# Design review: a nanobody against a YkyA family protein

The target is a YkyA family protein from Paenibacillus larvae.

Target sequence: MEKWKGNIEQRKQLLDQKKTGITQAEERLKGIDSEIGKIKSGELKEKAVKMNQAYQDRIKTFGDLYGAYEKAFEQEEELVKSFEKVPTDLNEIKTKVTSYNDSYQKVNELKNKLNKETDQFNQAKDSLYQSAVKKG

Starting nanobody, numbered sequentially along the chain: EVQLVESGGGLVQAGGSLRLSCVASGITISNRVLAWYRQPPGNERDWVATILPGGTIDADSVKGRFTVSRDNAKNTLYLQMNSLEPEDTATYYCWDANDFIWGQGTLVTVSS

Predicted structure:
Amino acid sequence: MEKWKGNIEQRKQLLDQKKTGITQAEERLKGIDSEIGKIKSGELKEKAVKMNQAYQDRIKTFGDLYGAYEKAFEQEEELVKSFEKVPTDLNEIKTKVTSYNDSYQKVNELKNKLNKETDQFNQAKDSLYQSAVKKG
Amino acid sequence: EVQLVESGGGLVQAGGSLRLSCVASGITISNRVLAWYRQPPGNERDWVATILPGGTIDADSVKGRFTVSRDNAKNTLYLQMNSLEPEDTATYYCWDANDFIWGQGTLVTVSS
Repeated sequence: MEKWKGNIEQRKQLLDQKKTGITQAEERLKGIDSEIGKIKSGELKEKAVKMNQAYQDRIKTFGDLYGAYEKAFEQEEELVKSFEKVPTDLNEIKTKVTSYNDSYQKVNELKNKLNKETDQFNQAKDSLYQSAVKKG
Repeated sequence: EVQLVESGGGLVQAGGSLRLSCVASGITISNRVLAWYRQPPGNERDWVATILPGGTIDADSVKGRFTVSRDNAKNTLYLQMNSLEPEDTATYYCWDANDFIWGQGTLVTVSS
């Protein structure tokens, strides 16, 4: 029990560190829409819009993933607490197991979505860079 | 029909080690919530350890001396018990939280 409590607290702290990093990145990118609007080349502007949209999609998905992890940690804590006494209520324990499983399934779905959106962002960034280099 | 069958219990000296097995049939144990409980003679059934899809948890009473694991290929849950003490003497039960199924138990006796 005590080892698990330390483990889940460490997982929460790591998640908070990732959130802080994303928030700092968002602050550095304020005004990017205005700067994209100043791009004269239609091609470069279009690619910059795609890159920015992919970046915003990633930020939204990370926010969803952060919330999903918080819920999953709560469900895990509730389920773990239920083991300390001999289970006597079938419906209660099945509900806690289902909630635990559903919450981590959601985490996994959002992790996969974030990975795909990261690939899309990297592709859009590379496309923009290649076009900017060609124009010279 | 779901069944959980424990084995591997017996007499062991204090300080010794023992591995219990819980063979499941009628279910596939992967990604399930499974636990070991024990009932000392004349006492209530107490939690020992649980395996979740995300990891394992042991009760403070066993202080990291016991390790729960599963072998999906053999459809078997294990309890590795090390540094056994006389107070570990109990009937050990395997439990499946997903279907609320108990095994019949296997007796472990730790002699001083």

All structures and changes in binding described here are predictions rather than measurements.

## T50->S and W95->D

In the starting nanobody, T50 in CDR2 rests against the target's F83, while W95 in CDR3 covers target residues F83, P87 and I93. With serine and aspartate in their places, the variant scores far below the starting design.

The model finds no reliable way to dock it. Trading a large aromatic ring for a small charged group probably strips a hydrophobic patch of its cover, although S50 may share the blame.

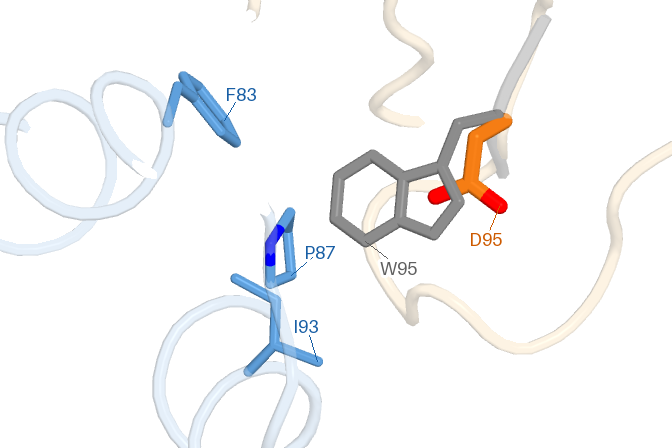
W95->D laid onto the starting pose near target F83, P87 and I93, with the old side chain gray, the new one orange and target residues blue. These views use one predicted model apiece and draw its polar contacts as dashes; a bond that most other predictions lack is treated as absent in the text.

## T50->N and W95->F

The same binder residues, both in contact with target F83, now become asparagine and phenylalanine. Predicted affinity falls, so the starting design remains the parent sequence.

N50 still meets target F83, and F95 reaches target F83 and P87 but no longer I93. The binder's L52 also loses F83. The smaller ring may fill the site less completely than tryptophan does.

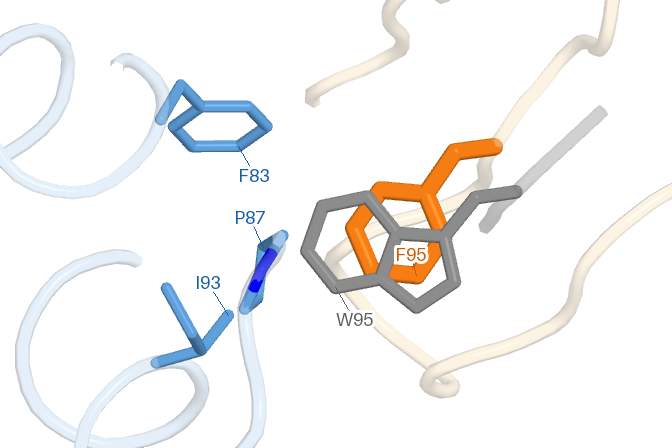
W95->F beside target F83, P87 and I93.

## P53->R and G55->L

Both mutations lie in CDR2, where P53 touches target Y100 and G55 has no lasting contact. The modelled interaction gets stronger, and this variant becomes the parent sequence.

R53 lies along target Y100 and Y104, and its backbone hydrogen-bonds to Y100. L55 reaches target W4, N7 and E76. The nanobody also shifts: its V33 gains target L79 and Y100, and its framework Y37 leaves target F83, V86 and P87 for T88. The longer side chains plausibly help by covering more of the helical surface, though their contributions cannot be separated.

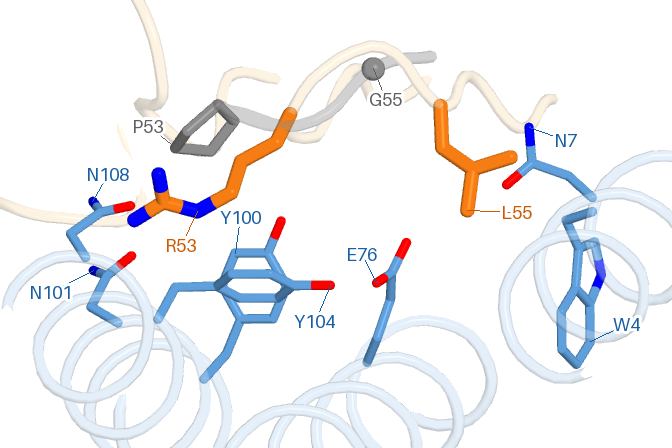
P53->R and G55->L among target W4, N7, E76, Y100 and Y104.

## I57->R and W95->I

In the new parent sequence, I57 in CDR2 sits against target W4, V80 and F83, and W95 against target F83, L90 and I93. By the model, the variant is far less likely to bind.

No dependable complex emerges. Arginine would bring a charge into a nonpolar cluster, and isoleucine offers much less surface than tryptophan, so either could disrupt the packing around target F83.

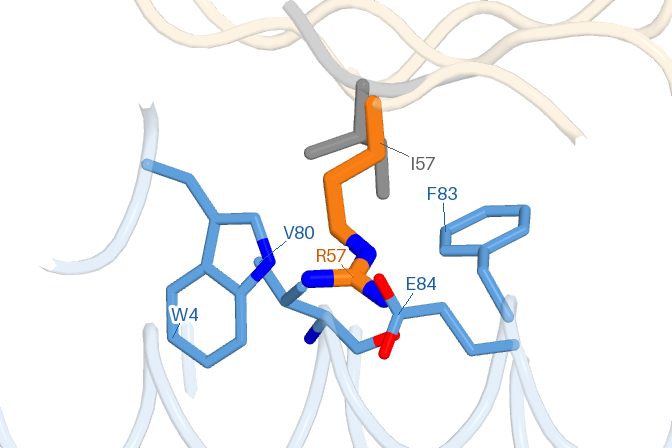
I57->R superimposed on the parent pose, with target W4, V80, F83 and E84.

## L55->M and N98->R

The binder's L55 contacts target W4, N7 and E76, while N98 in CDR3 only grazes target V97 and N101. This pair of mutations scores below the parent sequence.

M55 keeps target W4 and N7 but exchanges E76 for K3, and R98 merely brushes target K94. The binder's V33 and L52 both lose target L79. That lost packing may explain the decline, as may a positive charge placed near a lysine.

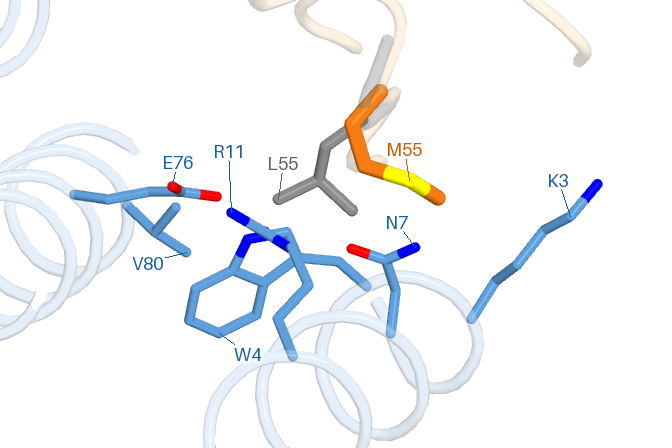
L55->M near target K3, W4, N7 and E76.

## L55->H and F100->D

Histidine replaces the leucine that touches target W4, N7 and E76, and aspartate replaces CDR3's F100, which leans on target L90 and K94. Predicted affinity is about level, and neither mutation is retained here.

H55 stays on target W4 and hydrogen-bonds to target E76, while D100 forms a salt bridge with target K94. These polar gains may simply offset the packing lost at target N7 and L90.

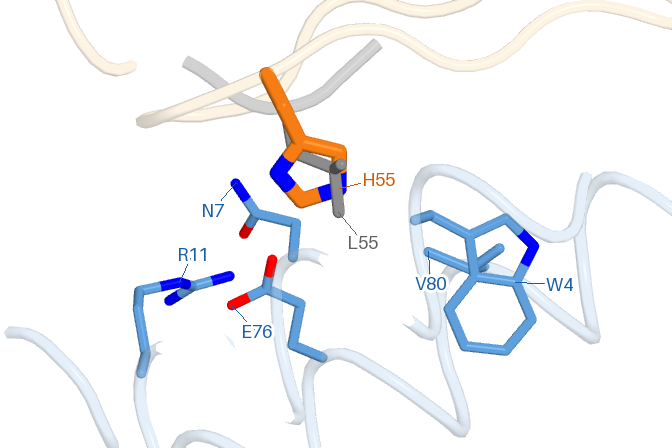
L55->H with target W4, N7, R11, E76 and V80.

## A35->S and T50->L

A35 in CDR1 sits at the very edge of target F83, which the binder's T50 touches directly. The modelled interaction gets much weaker.

S35 and L50 keep much the same relation to that ring, but the binder's V33 loses it. Binder L52 also leaves target L79, and R53 loses its backbone hydrogen bond to target Y100. The bulkier leucine may displace its neighbours, or the serine hydroxyl may sit poorly in nonpolar surroundings.

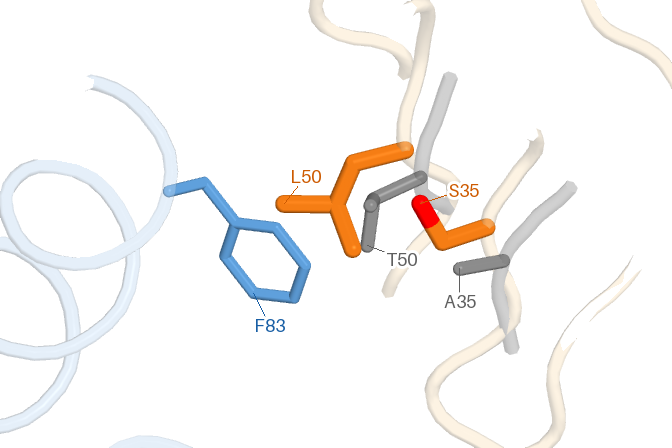
T50->L and A35->S around target F83.

## T50->F and L52->N

These CDR2 mutations alter T50, on target F83, and L52, on target L79. Predicted affinity falls sharply.

The variant cannot be placed on the target with confidence. A phenyl ring may be too large for the space beside target F83, while asparagine would take a hydrophobic partner away from target L79.

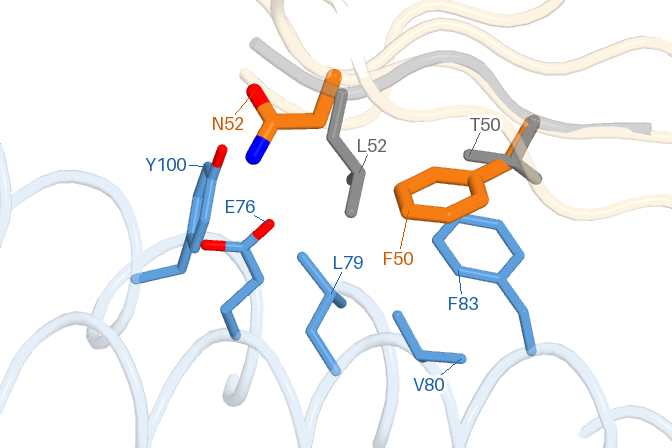
L52->N and T50->F laid onto the parent pose near target L79, V80, F83 and Y100.

## V33->F and L55->Y

V33 in CDR1 nestles among target L79, F83, V97 and Y100, and L55 meets target W4, N7 and E76. With both made aromatic, the variant scores far below the parent sequence.

Y55 preserves the leucine's contacts and adds a hydrogen bond to target E76. F33, however, loses target F83, and the backbone bond from binder R53 to target Y100 disappears. This suggests that a ring at position 33 crowds a site that fits valine.

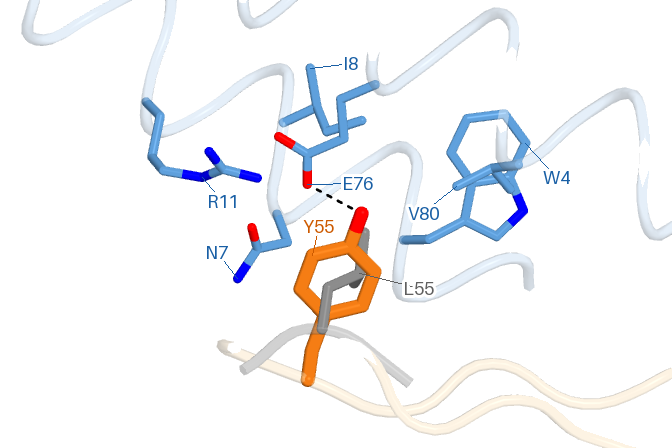
L55->Y beside target W4, N7, I8 and E76.

## V33->F and L55->Q

Phenylalanine again replaces the valine between target L79, F83, V97 and Y100, this time with glutamine replacing the leucine next to target W4. The model makes this variant much less likely to bind than the parent sequence.

Q55 gives up the leucine's packing for a hydrogen bond to target R11, and the pose moves. Once more F33 misses target F83 and R53 loses its bond to target Y100. The same losses with different residues at 55 point toward V33->F, although it is never tested alone.

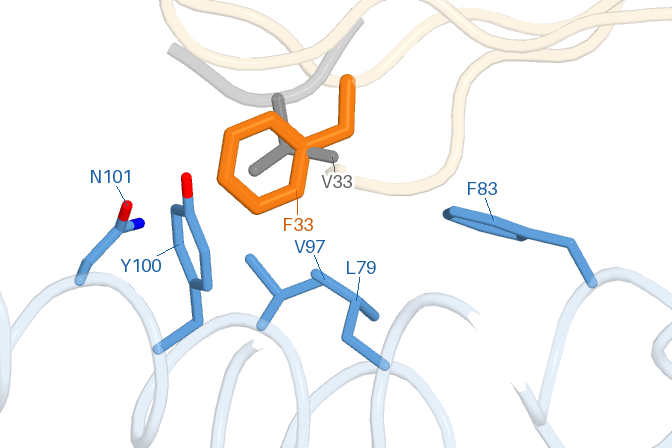
V33->F among target L79, F83, V97 and Y100.

## L52->W and I57->M

Within CDR2, L52 touches target L79, and I57 touches target W4, V80 and F83. The mutations leave the modelled interaction far weaker.

There is no trustworthy pose to inspect. Both replacements are hydrophobic, so shape is the likelier problem: tryptophan may not fit, and flexible methionine may pack less firmly than isoleucine.

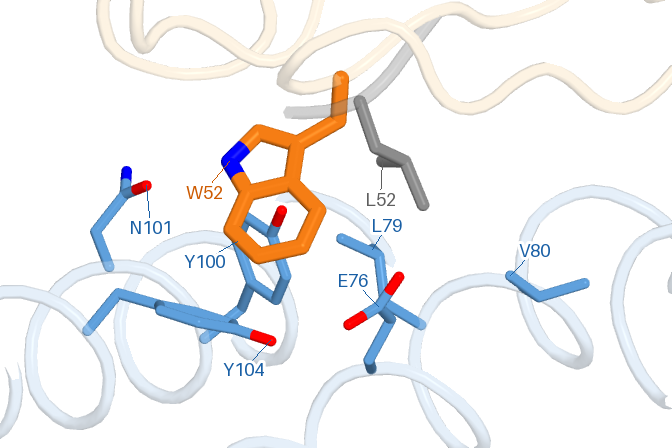
L52->W superimposed on the parent pose near target E76, L79, Y100 and Y104.

## G54->F and F100->D

G54 in CDR2 makes no consistent contact in the parent sequence, and the binder's F100 lies on target L90 and K94. Predicted affinity rises, and both mutations join R53 and L55 in the parent sequence.

F54 settles against target R11 and Y104, with its backbone hydrogen-bonded to target N7. D100 again pairs with target K94, which binder W95 now touches too, and R53 gains a hydrogen bond to target N101. Since F100->D gives no net gain alongside L55->H, the new ring is a plausible source of the improvement, but neither variant isolates it.

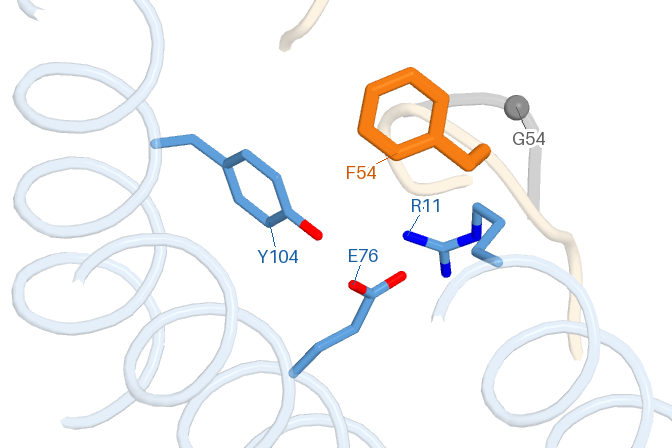
G54->F with target R11, E76 and Y104.

## L55->F and I57->T

The binder's L55 now contacts target W4, N7, I8 and E76, and I57 still spans target W4, V80 and F83. The variant scores about even with the parent sequence, which is kept.

F55 holds the leucine's contacts and extends to target V80, while T57 retains only V80. The larger residue may make up for the smaller one on this shared patch.

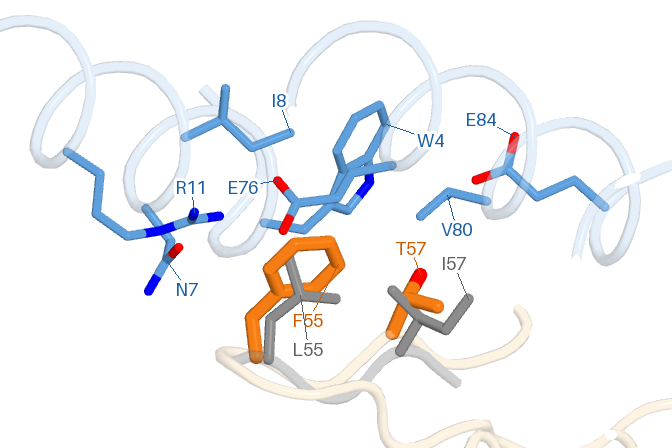
L55->F and I57->T near target W4, N7, I8, E76 and V80.

## T50->D and I57->L

Aspartate replaces T50 beside target F83, and leucine replaces I57 on target W4, V80 and F83. Binding becomes less likely, by the model.

Both new residues keep their predecessors' partners, and binder V33 loses target L79. The contacts explain little, but burying a carboxylate against a phenyl ring would be expected to carry a cost.

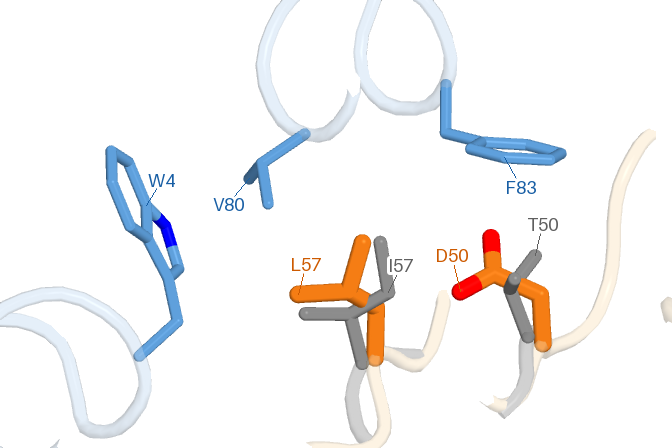
I57->L and T50->D beside target W4, V80 and F83.

## L52->I and L55->P

In the parent sequence, L52 lies between target L79 and Y100, and L55 covers target W4, N7, I8 and E76. The modelled interaction gets weaker.

I52 trades target L79 for E76, and P55 keeps only target W4 and N7. Hydrogen bonds from the F54 backbone to target N7 and from binder N98 to target N101 vanish. Proline may reshape the loop, and isoleucine's different branching may suit target L79 less well.

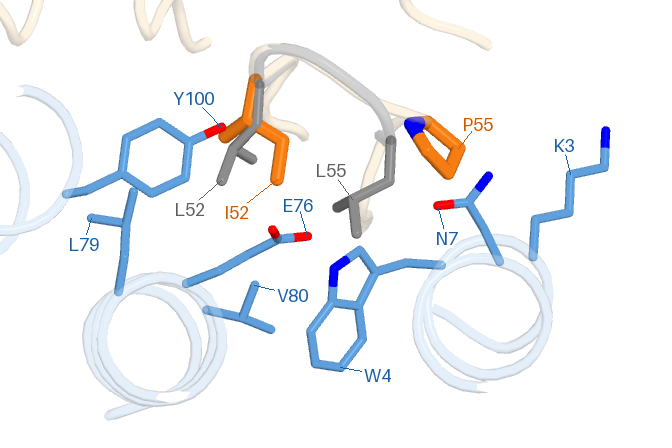
L55->P and L52->I among target W4, N7, E76, L79 and Y100.

## L55->I and N98->D

Isoleucine replaces L55 on target W4, N7, I8 and E76, and aspartate replaces N98, which hydrogen-bonds to target N101. Predicted affinity is essentially unchanged, and the parent sequence stands.

D98 preserves the bond to target N101. I55 loses target I8, and binder F54 loses its backbone bond to target N7, so those contacts appear dispensable, unless D98 compensates.

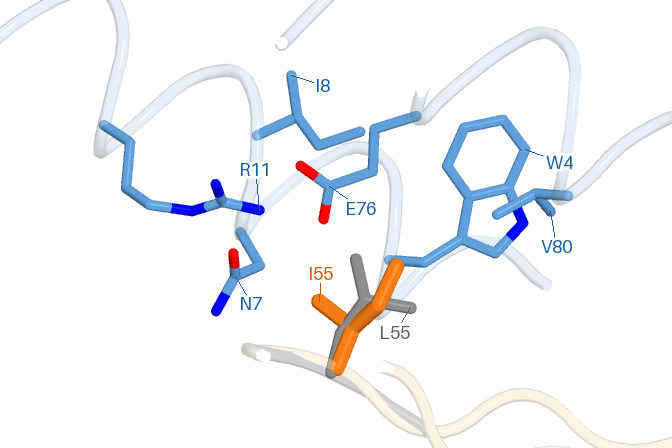
L55->I next to target W4, N7, I8 and E76.

## The resulting design: P53->R, G54->F, G55->L and F100->D

The best design carries these four mutations. It scores far above the starting nanobody, and its interface is predicted with confidence.

Final sequence: EVQLVESGGGLVQAGGSLRLSCVASGITISNRVLAWYRQPPGNERDWVATILRFLTIDADSVKGRFTVSRDNAKNTLYLQMNSLEPEDTATYYCWDANDDIWGQGTLVTVSS

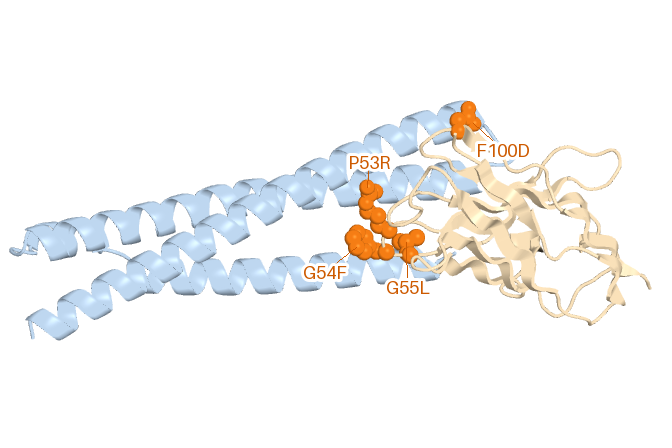
The final complex, with the target pale blue, the binder pale orange and the side chains from P53->R, G54->F, G55->L and F100->D as orange spheres.

The predictions favor a closely fitted, largely hydrophobic core around target F83, formed by the binder's V33, W47, T50, I57 and W95, with L52 on neighbouring target L79. They favor small branched side chains at 33 and 50, medium aliphatic ones at 52 and 57, and tryptophan at 95. Because every variant pairs mutations, these preferences for single positions are inferences.

Beyond that core, the predictions favor a CDR2 with more reach: arginine at 53 along target Y100, N101 and Y104, an aromatic ring at 54 against target R11 and Y104, and a substantial side chain at 55 on target W4. Leucine serves at 55, and histidine, phenylalanine and isoleucine each appear in variants that hold level. In CDR3, aspartate at 100 complements target K94, and asparagine or aspartate at 98 can bond to target N101.

The changes to avoid, by the model, are added bulk at binder positions 33, 50 or 52, a smaller residue at 95, charge at 50, 57 or 95, and possibly proline at 55.